A phenylalanine on one of the target's strands lies in the midst of the binding site, with an isoleucine and a histidine on the loop just beyond it and a helix bearing a tyrosine nearby. The target is a DUF2118 domain-containing protein from Sulfolobaceae, possibly just one domain of it, and the binder is a helical miniprotein of 83 residues. Every structure here is a model, and every verdict comes from a predicted interface score, with no affinity measured.

Target sequence: MKLKIVPPPSPYKGKRYAVVSKKNAEYLGDYAKIITKTKEIILKVGVSNKINDNEIGISRLFISGEDEAEVEPKKIEESREIVIKTPLRIDGLEDYIRKILFQQPVYEGEKIFIPFIHGKIEIEIKKVDNQLGFIGKSTLIILV

Starting binder: SELEEFLLSQIKLGLNMLKHLIRAARNGEPDAEEYYEDLKSGLIAFKNDPKSSKFYDMYRDKLEEYMKILDKLIKEQRKKRKQ

Computed backbone of the complex, before any changes:
């Protein structure tokens, strides 16, 4: 389906979501593939009654400079194992990453900034089953 | 609340990072000083912010003990590099 890109409503501002109407969410399911002229991304689907049926709310952090996207459902599975390169290995980091990225899609080669003590650290997704999956309760997170 | 759980997890990670950096500095790893400068600045911000200071205070004794150790280790590391 072709949708107009608009700013996401407040609860989703700056978050890794594709926000759609309830009707479109029933069609798309939990995850959507968003295709623009310049890029292709997978985002978790969020629902808001402030988004019209012809619209999709996506933060400029993830798509900028474009006003339109082709949007389709994407089925992804919980990853069995994810290898993540971090700048440091400390106790509790695996559990923290699981918490902040819970149910978020991740893909191989992705670089993600995660909050860390009034700042951010960058992690890199080195390996994911089938190159794309989501982090869940059963995902084995291996830090390198 | 989610905010309180988040702030508590940040302090616990900070404490574990201080322990890691003590080990790194003792082993002569070159990046320990840079990571510590960023971490110390962030922990001081937690100490001074009303929303987070109570979580800093829960671990104040350990946080400040480890920062004192790291201050000493980094100072010694700088001295060795100049020799």
């Amino acid at each position: 389906m072709k949708l107009k890109i608009v700013p996401p409503p407040s609860p989703y501002k700056g978050k890794r979501y594709a926000v759609v109407s309830k009707k479109n969410a029933e069609y798309l399911g939990d995850y959507a593939k968003i295709i623009t002229k310049t890029k292709e991304i997978i985002l978790k689907v969020g629902v808001s009654n402030k988004i019209n049926d012809n619209e999709i709310g996506i933060s400029r952090l993830f798509i900028s400079g474009e006003d339109e996207a082709e949007v389709e459902p994407k089925k992804i599975e919980e990853s069995r194992e994810i290898v993540i390169k971090t700048p440091l290995r400390i106790d509790g980091l695996e559990d923290y990453i699981r918490k902040i990225l819970f149910q978020q899609p991740v893909y191989e080669g992705e670089k993600i900034f995660i909050p860390f003590i009034h700042g951010k650290i960058e992690i890199e997704i080195k390996k994911v089953d089938n190159q794309l999956g989501f982090i869940g309760k059963s995902t084995l997170i291996i830090l390198v | 609340s989610e905010l309180e759980e988040f702030l508590l997890s940040q302090i616990k990670l900070g404490l574990n990072m201080l322990k890691h950096l003590i080990r790194a500095a003792r082993n002569g790893e070159p990046d320990a000083e840079e990571y510590y400068e960023d971490l110390k600045s962030g922990l001081i911000a937690f100490k001074n912010d009303p929303k987070s200071s109570k979580f800093y205070d829960m671990y104040r004794d350990k946080l400040e003990e480890y920062m004192k150790i790291l201050d000493k280790l980094i100072k010694e590391q700088r001295k060795k590099r100049k020799q």

Residue numbers above 83 belong to the target, and the lower ones used here belong to the binder. On the binder's first helix, F6 rests against P115, and Q10 lies along F116 and I117 while hydrogen bonding to Y96 and the backbone of I117. L13 meets Y96 and F116, N16 bonds to the backbone of D91, M17 touches L88, I90 and F116, and H20 touches I90. From the second helix, L39, L43 and F46 gather around I117, and A45 meets H118. Each round edits the best design so far and is judged against it.

Round 1 tries E5->D, near the start of the first helix, and the predicted affinity stays about level. E5 has no lasting contact with the target in this model, while the shorter D5 makes a backbone hydrogen bond with the target's K99. The charge is the same and the new bond brings no evident gain, so E5 stays.

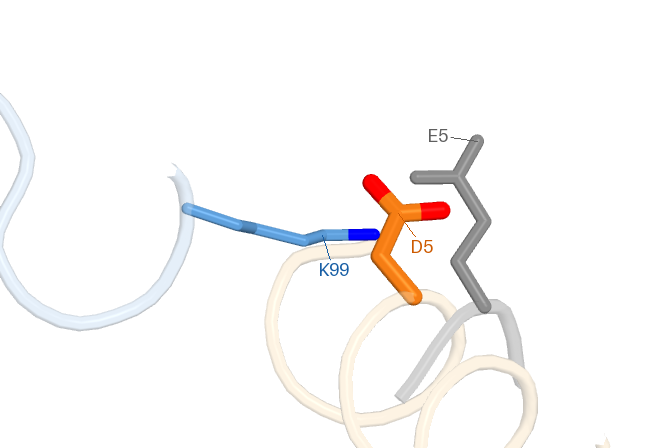
E5->D beside target K99, with the old side chain gray, the new one orange and the target's residues blue, as in all the close-ups. In every panel, a dashed line is a polar contact in that particular model; the text follows the consensus of the predictions, so the two can differ.

Round 2 makes L13->F, which scores below the starting design. Leucine lies against the target's Y96 and F116, but with phenylalanine the model cannot place the binder reliably. Both side chains are hydrophobic, so the trouble may be the shape of a broad, rigid ring. L13 is kept.

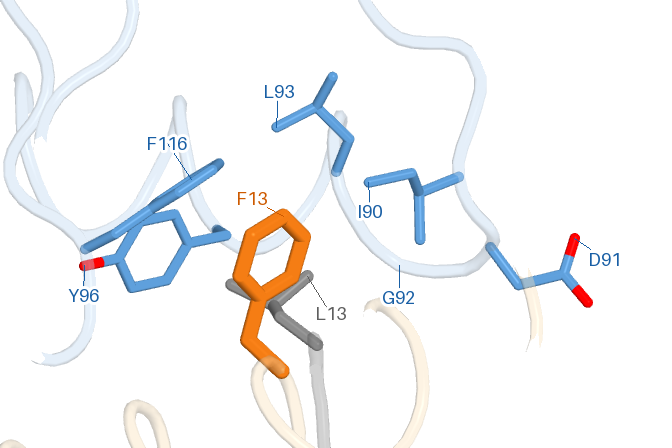
L13->F among target I90, L93, Y96 and F116.

Round 3 pairs S9->A with D31->K, and the modelled interaction gets stronger. S9 only grazes the target's Y96, whereas A9 sits against both Y96 and K99. Position 31, on the second helix, stays clear of the target with either charge. Nearby, Q10 trades its hydrogen bond to Y96 for close contact and leaves F116, while L13 gains L93 and L39 gains F116. Alanine favors a helix and suits an aromatic face, which makes it a plausible contributor, though neither edit is tested alone. Both are carried forward.

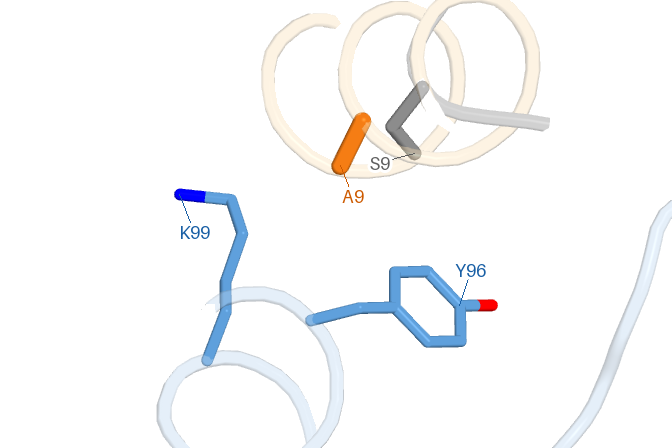
S9->A next to target Y96 and K99.

Round 4 combines L39->I and L43->N on the second helix, with little change in predicted affinity. I39 gives up leucine's contact with the target's F116, and N43 skims I117 much as L43 does. Q10 also loses touch with I117, and H20 with I90. The contacts do not explain why these losses cost so little. Neither edit is adopted.

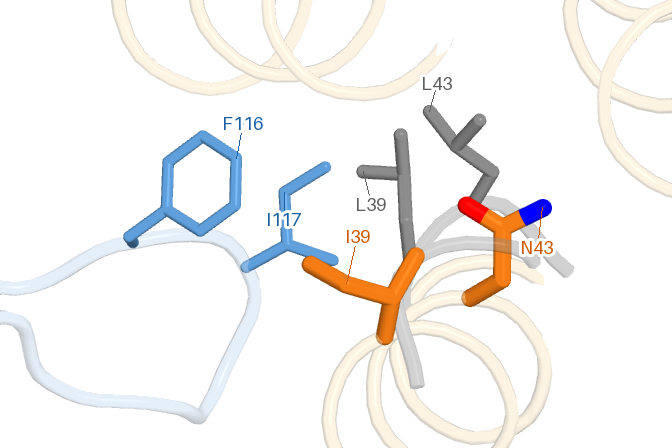
L39->I and L43->N near target F116 and I117.

Round 5 brings G14->Y and L39->P, a pair expected to hurt badly. G14 sits at the edge of the target's F116 and I117, and L39 leans on F116, but the variant has no dependable binding pose. Tyrosine may need room that glycine's place cannot offer, and proline tends to break a helix. Either could be responsible, and both are dropped.

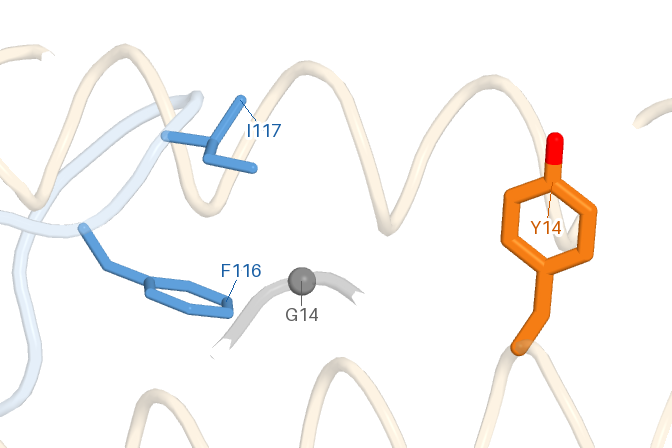
G14->Y by target F116 and I117, with the variant overlaid on the earlier pose.

In round 6, L13->Y arrives with F46->W, and predicted affinity falls sharply. Before the edits, L13 nestles among the target's I90, L93, Y96 and F116, and F46 covers I117. Afterward the model settles on no convincing arrangement. A ring at 13 echoes round 2, although the larger tryptophan may share the blame. The pair is discarded.

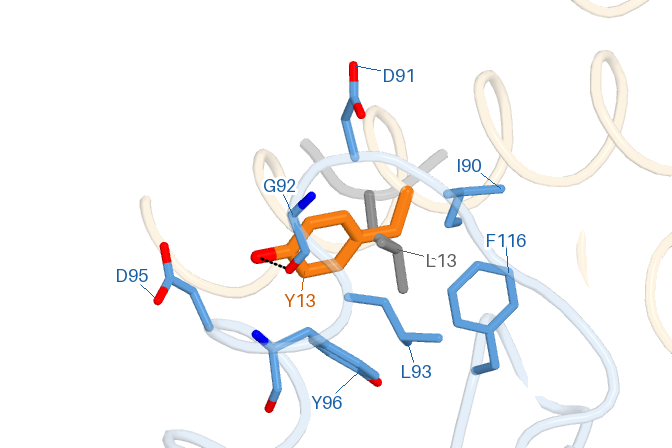
L13->Y amid target I90, L93, Y96 and F116.

Round 7 tests L39->R, which scores above the best design so far. Arginine preserves leucine's contact with the target's F116 and adds hydrogen bonds to the backbone of F116 and I117. Its long hydrocarbon stem can lie on a ring while its tip donates to carbonyl oxygens, which probably suits this turn out of the strand. Q10 regains F116, and F46 and D49 reach H118, although M17 lets go of L88. R39 is carried forward.

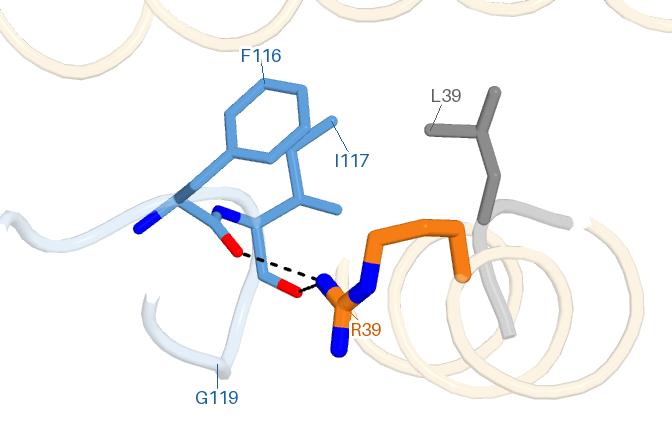
L39->R alongside target F116, I117 and G119.

Round 8 introduces G42->N on the second helix, and the modelled interaction weakens. Glycine just brushes the target's I117 and H118. Asparagine presses on I117, but Q10 loses its side-on contact with that residue and R39 loses its bond to the I117 backbone. The added side chain seems to displace more useful interactions, so G42 remains.

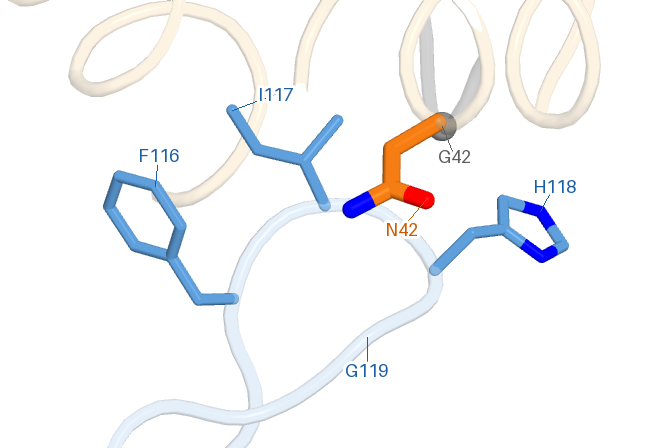
G42->N facing the target stretch from F116 to G119.

Round 9 joins R39->D to A45->N and scores far below the best design so far. D39 has neither arginine's backbone bonds nor its contact with the target's F116, and N45 abandons H118. The binder shifts, and Q10 comes away from F116 and I117. Contacts gained in the new position, including a backbone hydrogen bond between S41 and the target's K120, apparently do not compensate. Both edits are rejected.

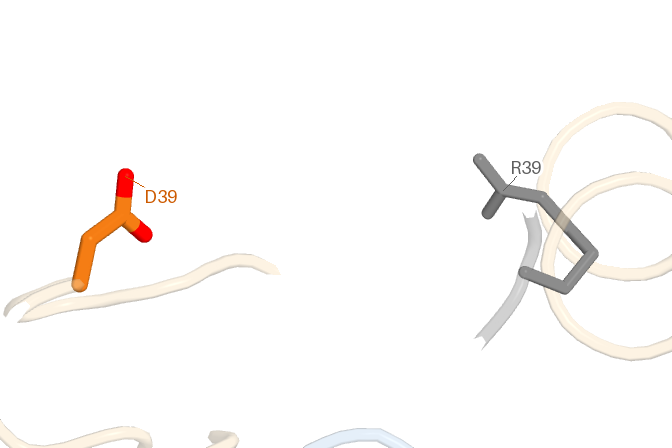
R39->D with the old binder overlaid on the new pose, and no target residue near enough to draw.

Round 10 tries R39->F, and the prediction is essentially unchanged. The backbone hydrogen bonds disappear, but the ring lies against the target's F116 and I117, and M17 recovers L88. Broader hydrophobic contact can evidently stand in for arginine's bonds. With no clear gain, R39 stays.

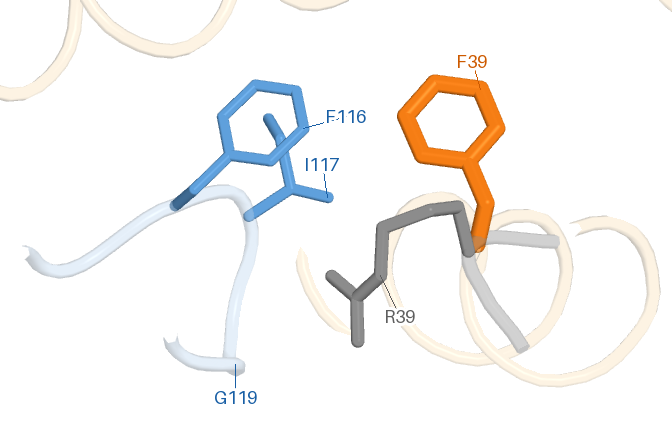
R39->F against target F116, I117 and G119.

Round 11 makes M17->W on the first helix, and predicted affinity drops steeply. Tryptophan touches the same target residues as methionine, I90 and F116, so the changes show up elsewhere: Q10 loses contact with I117, L13 with G92, and R39 loses its bond to the F116 backbone. A bulky ring system may prop the surfaces apart where flexible methionine adapts. M17 is retained.

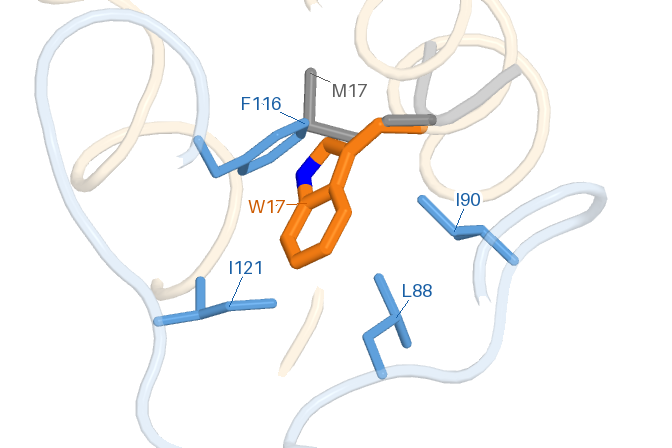
M17->W among target L88, I90, F116 and I121.

Round 12 couples L13->R with N16->D, and the modelled interaction becomes much weaker. L13 had been enclosed by the target's I90, G92, L93, Y96 and F116, with N16 bonded to the backbone of D91. The variant cannot be placed with confidence. Arginine would put a charge in a hydrophobic hollow, while aspartate lacks asparagine's hydrogen bond donor and brings an acid toward D91. Neither edit is kept.

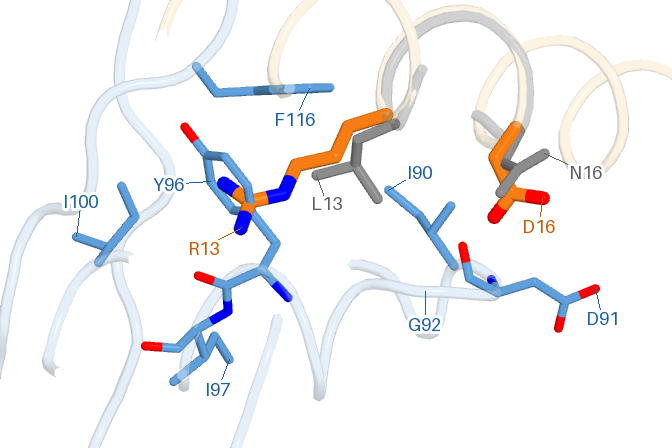
L13->R and N16->D near target I90, D91, Y96 and F116, with the variant overlaid on the earlier pose.

Round 13 tests R39->E, which is expected to hurt a great deal. Glutamate finds a hydrogen bond to the target's H118 but forfeits arginine's hold on F116 and I117. Q10 also loses its contacts with both, including its backbone bond. A carboxylate can neither donate to carbonyls nor cover a hydrophobic surface well, which would fit the aspartate in round 9 too. R39 stays.

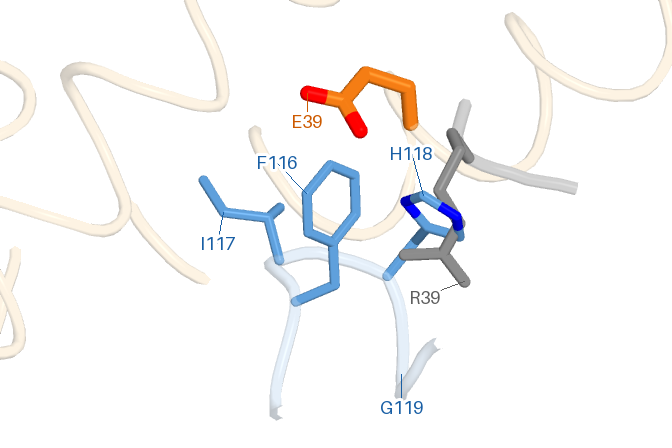
R39->E beside target F116, I117, H118 and G119.

Round 14 combines H20->Y with A45->L, and predicted affinity rises. H20 by now only skirts the target's L88 and R89, whereas Y20 lies against R89, a common pairing of aromatic ring and arginine. On the second helix, L45 keeps alanine's contact with H118 using a larger hydrophobic surface, while D49 loses its own. The gain could come from either edit or both, and both are carried forward.

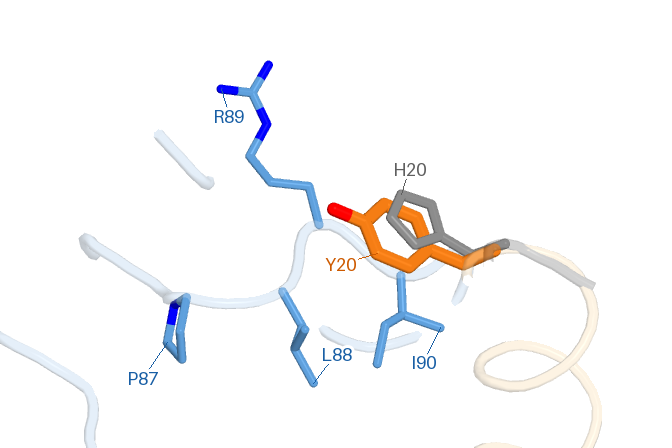
H20->Y at the target loop from P87 to I90.

Round 15 pairs A9->G with L13->I and scores well below the best design so far, by a large margin. G9 loses the target's K99 and hardly reaches Y96. I13 still meets I90, L93 and F116 but misses G92 and Y96. Q10 slips off Y96 and I117 while gaining a bond to the P115 backbone. Uncovering Y96 is a likely cost, and both new residues are less favorable in a helix. The edits are dropped.

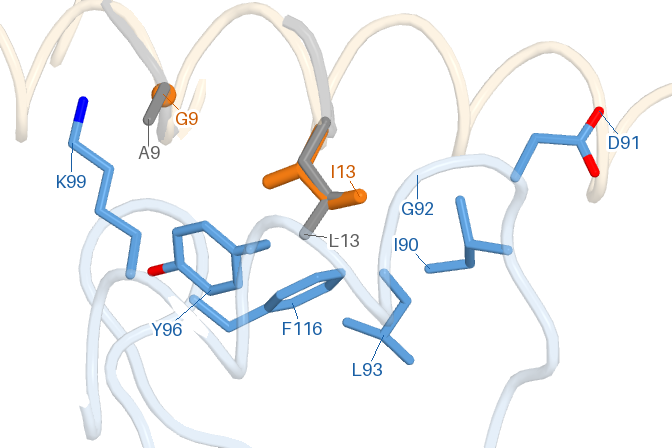
A9->G and L13->I around target I90, L93, Y96, K99 and F116.

In round 16, L21->A on the first helix comes with S52->K in a loop, and the modelled interaction weakens greatly. Neither position holds a contact with the target, before or after. Yet Q10 loses its grip on I117, backbone bond included, and M17 leaves I90. The effect looks indirect, perhaps because L21 supports the binder's own fold, but the contacts cannot settle that. Both are set aside.

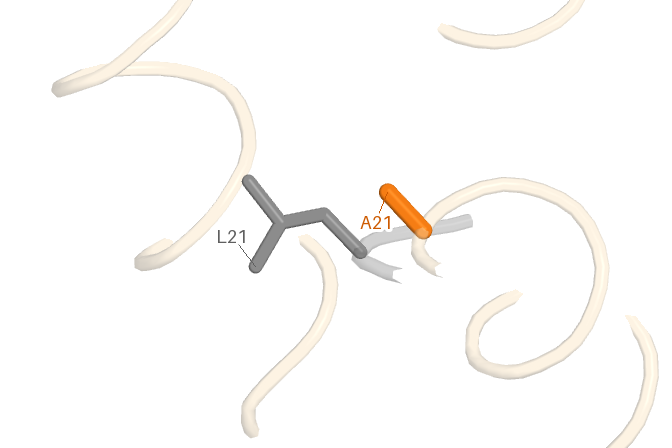
L21->A, with no target residue close enough to draw.

Round 17 makes N16->A and G42->Q, and predicted affinity falls a long way. Alanine cannot make asparagine's bond to the backbone of the target's D91 and only grazes that loop. Q42 reaches H118 and G119, but A9 parts from Y96 and K99, and Y20 from R89. The lost bond and the added bulk may both unsettle the first helix. Neither edit is adopted.

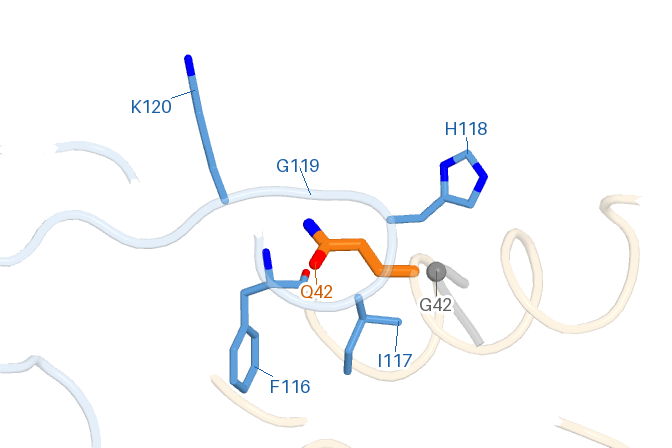
G42->Q by the target stretch from F116 to K120.

Round 18 returns to G42->N, now with Y20 and L45 present, and it scores below the best design so far. N42 makes firmer contact than glycine with the target's I117 and H118, while R39 swaps its backbone bond to I117 for one to K120. The I117 bond also vanished in round 8, which suggests that asparagine interferes with R39. Glycine stays.

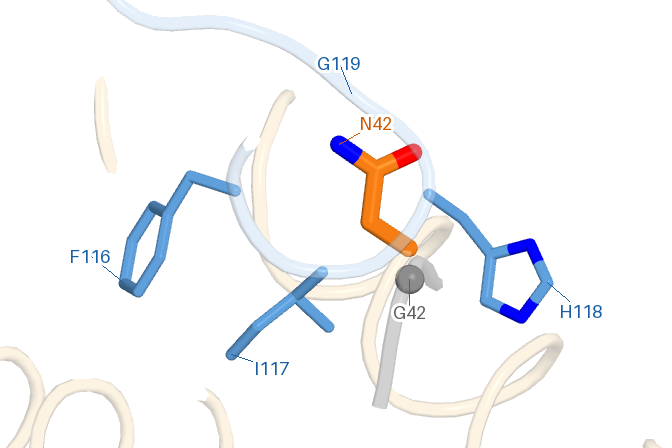
G42->N next to target F116, I117, H118 and G119.

Round 19 tries L13->H, and the modelled interaction gets far weaker. Leucine's contacts with the target's I90, G92, L93, Y96 and F116 give way to a complex with no reliable pose. Histidine is both flat and polar, and probably fits this hydrophobic hollow poorly on each account. L13 is kept.

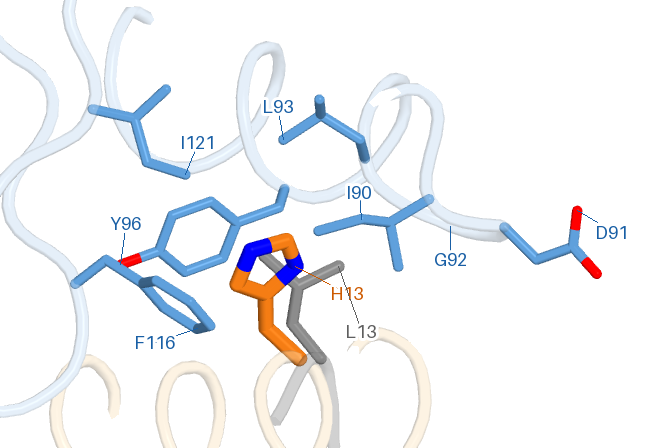
L13->H among target I90, L93, Y96 and F116, with the variant overlaid on the earlier pose.

The best design overall is the one from round 14, carrying S9->A, H20->Y, D31->K, L39->R and A45->L. It scores far above the start and has a confidently predicted interface, in which E5 also forms a salt bridge with the target's K99 and Y35 touches L88.

Final binder: SELEEFLLAQIKLGLNMLKYLIRAARNGEPKAEEYYEDRKSGLILFKNDPKSSKFYDMYRDKLEEYMKILDKLIKEQRKKRKQ

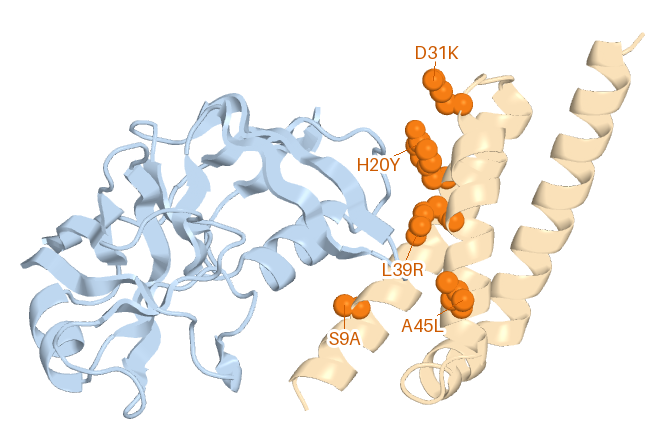
The whole final complex, with the target pale blue, the binder pale orange and the side chains that differ from the start as orange spheres.

The predictions favor a binder that fits closely around the target's F116, Y96 and I117. On the first helix, that means leucine at 13 in the hydrophobic hollow, flexible methionine at 17 over I90 and F116, and hydrogen bond donors at Q10 and N16 for the backbones of I117 and D91. On the second, position 39 does best with arginine, which covers F116 and bonds to the backbone, or about equally with phenylalanine. Glycine at 42 leaves room beside it, and F46 covers I117 and H118. Alanine at 9 against Y96, tyrosine at 20 against R89 and leucine at 45 against H118 are favored too, though each arrived as part of a pair.

The predictions argue against rings at 13, tryptophan at 17, acids at 39 and asparagine at 42. With less certainty, since they come from paired edits, they also discourage arginine or isoleucine at 13, glycine at 9, bulk at 14, proline at 39 and trimming L21. A new contact is expected to be of little use on this target if it pushes Q10, L13 or R39 out of place.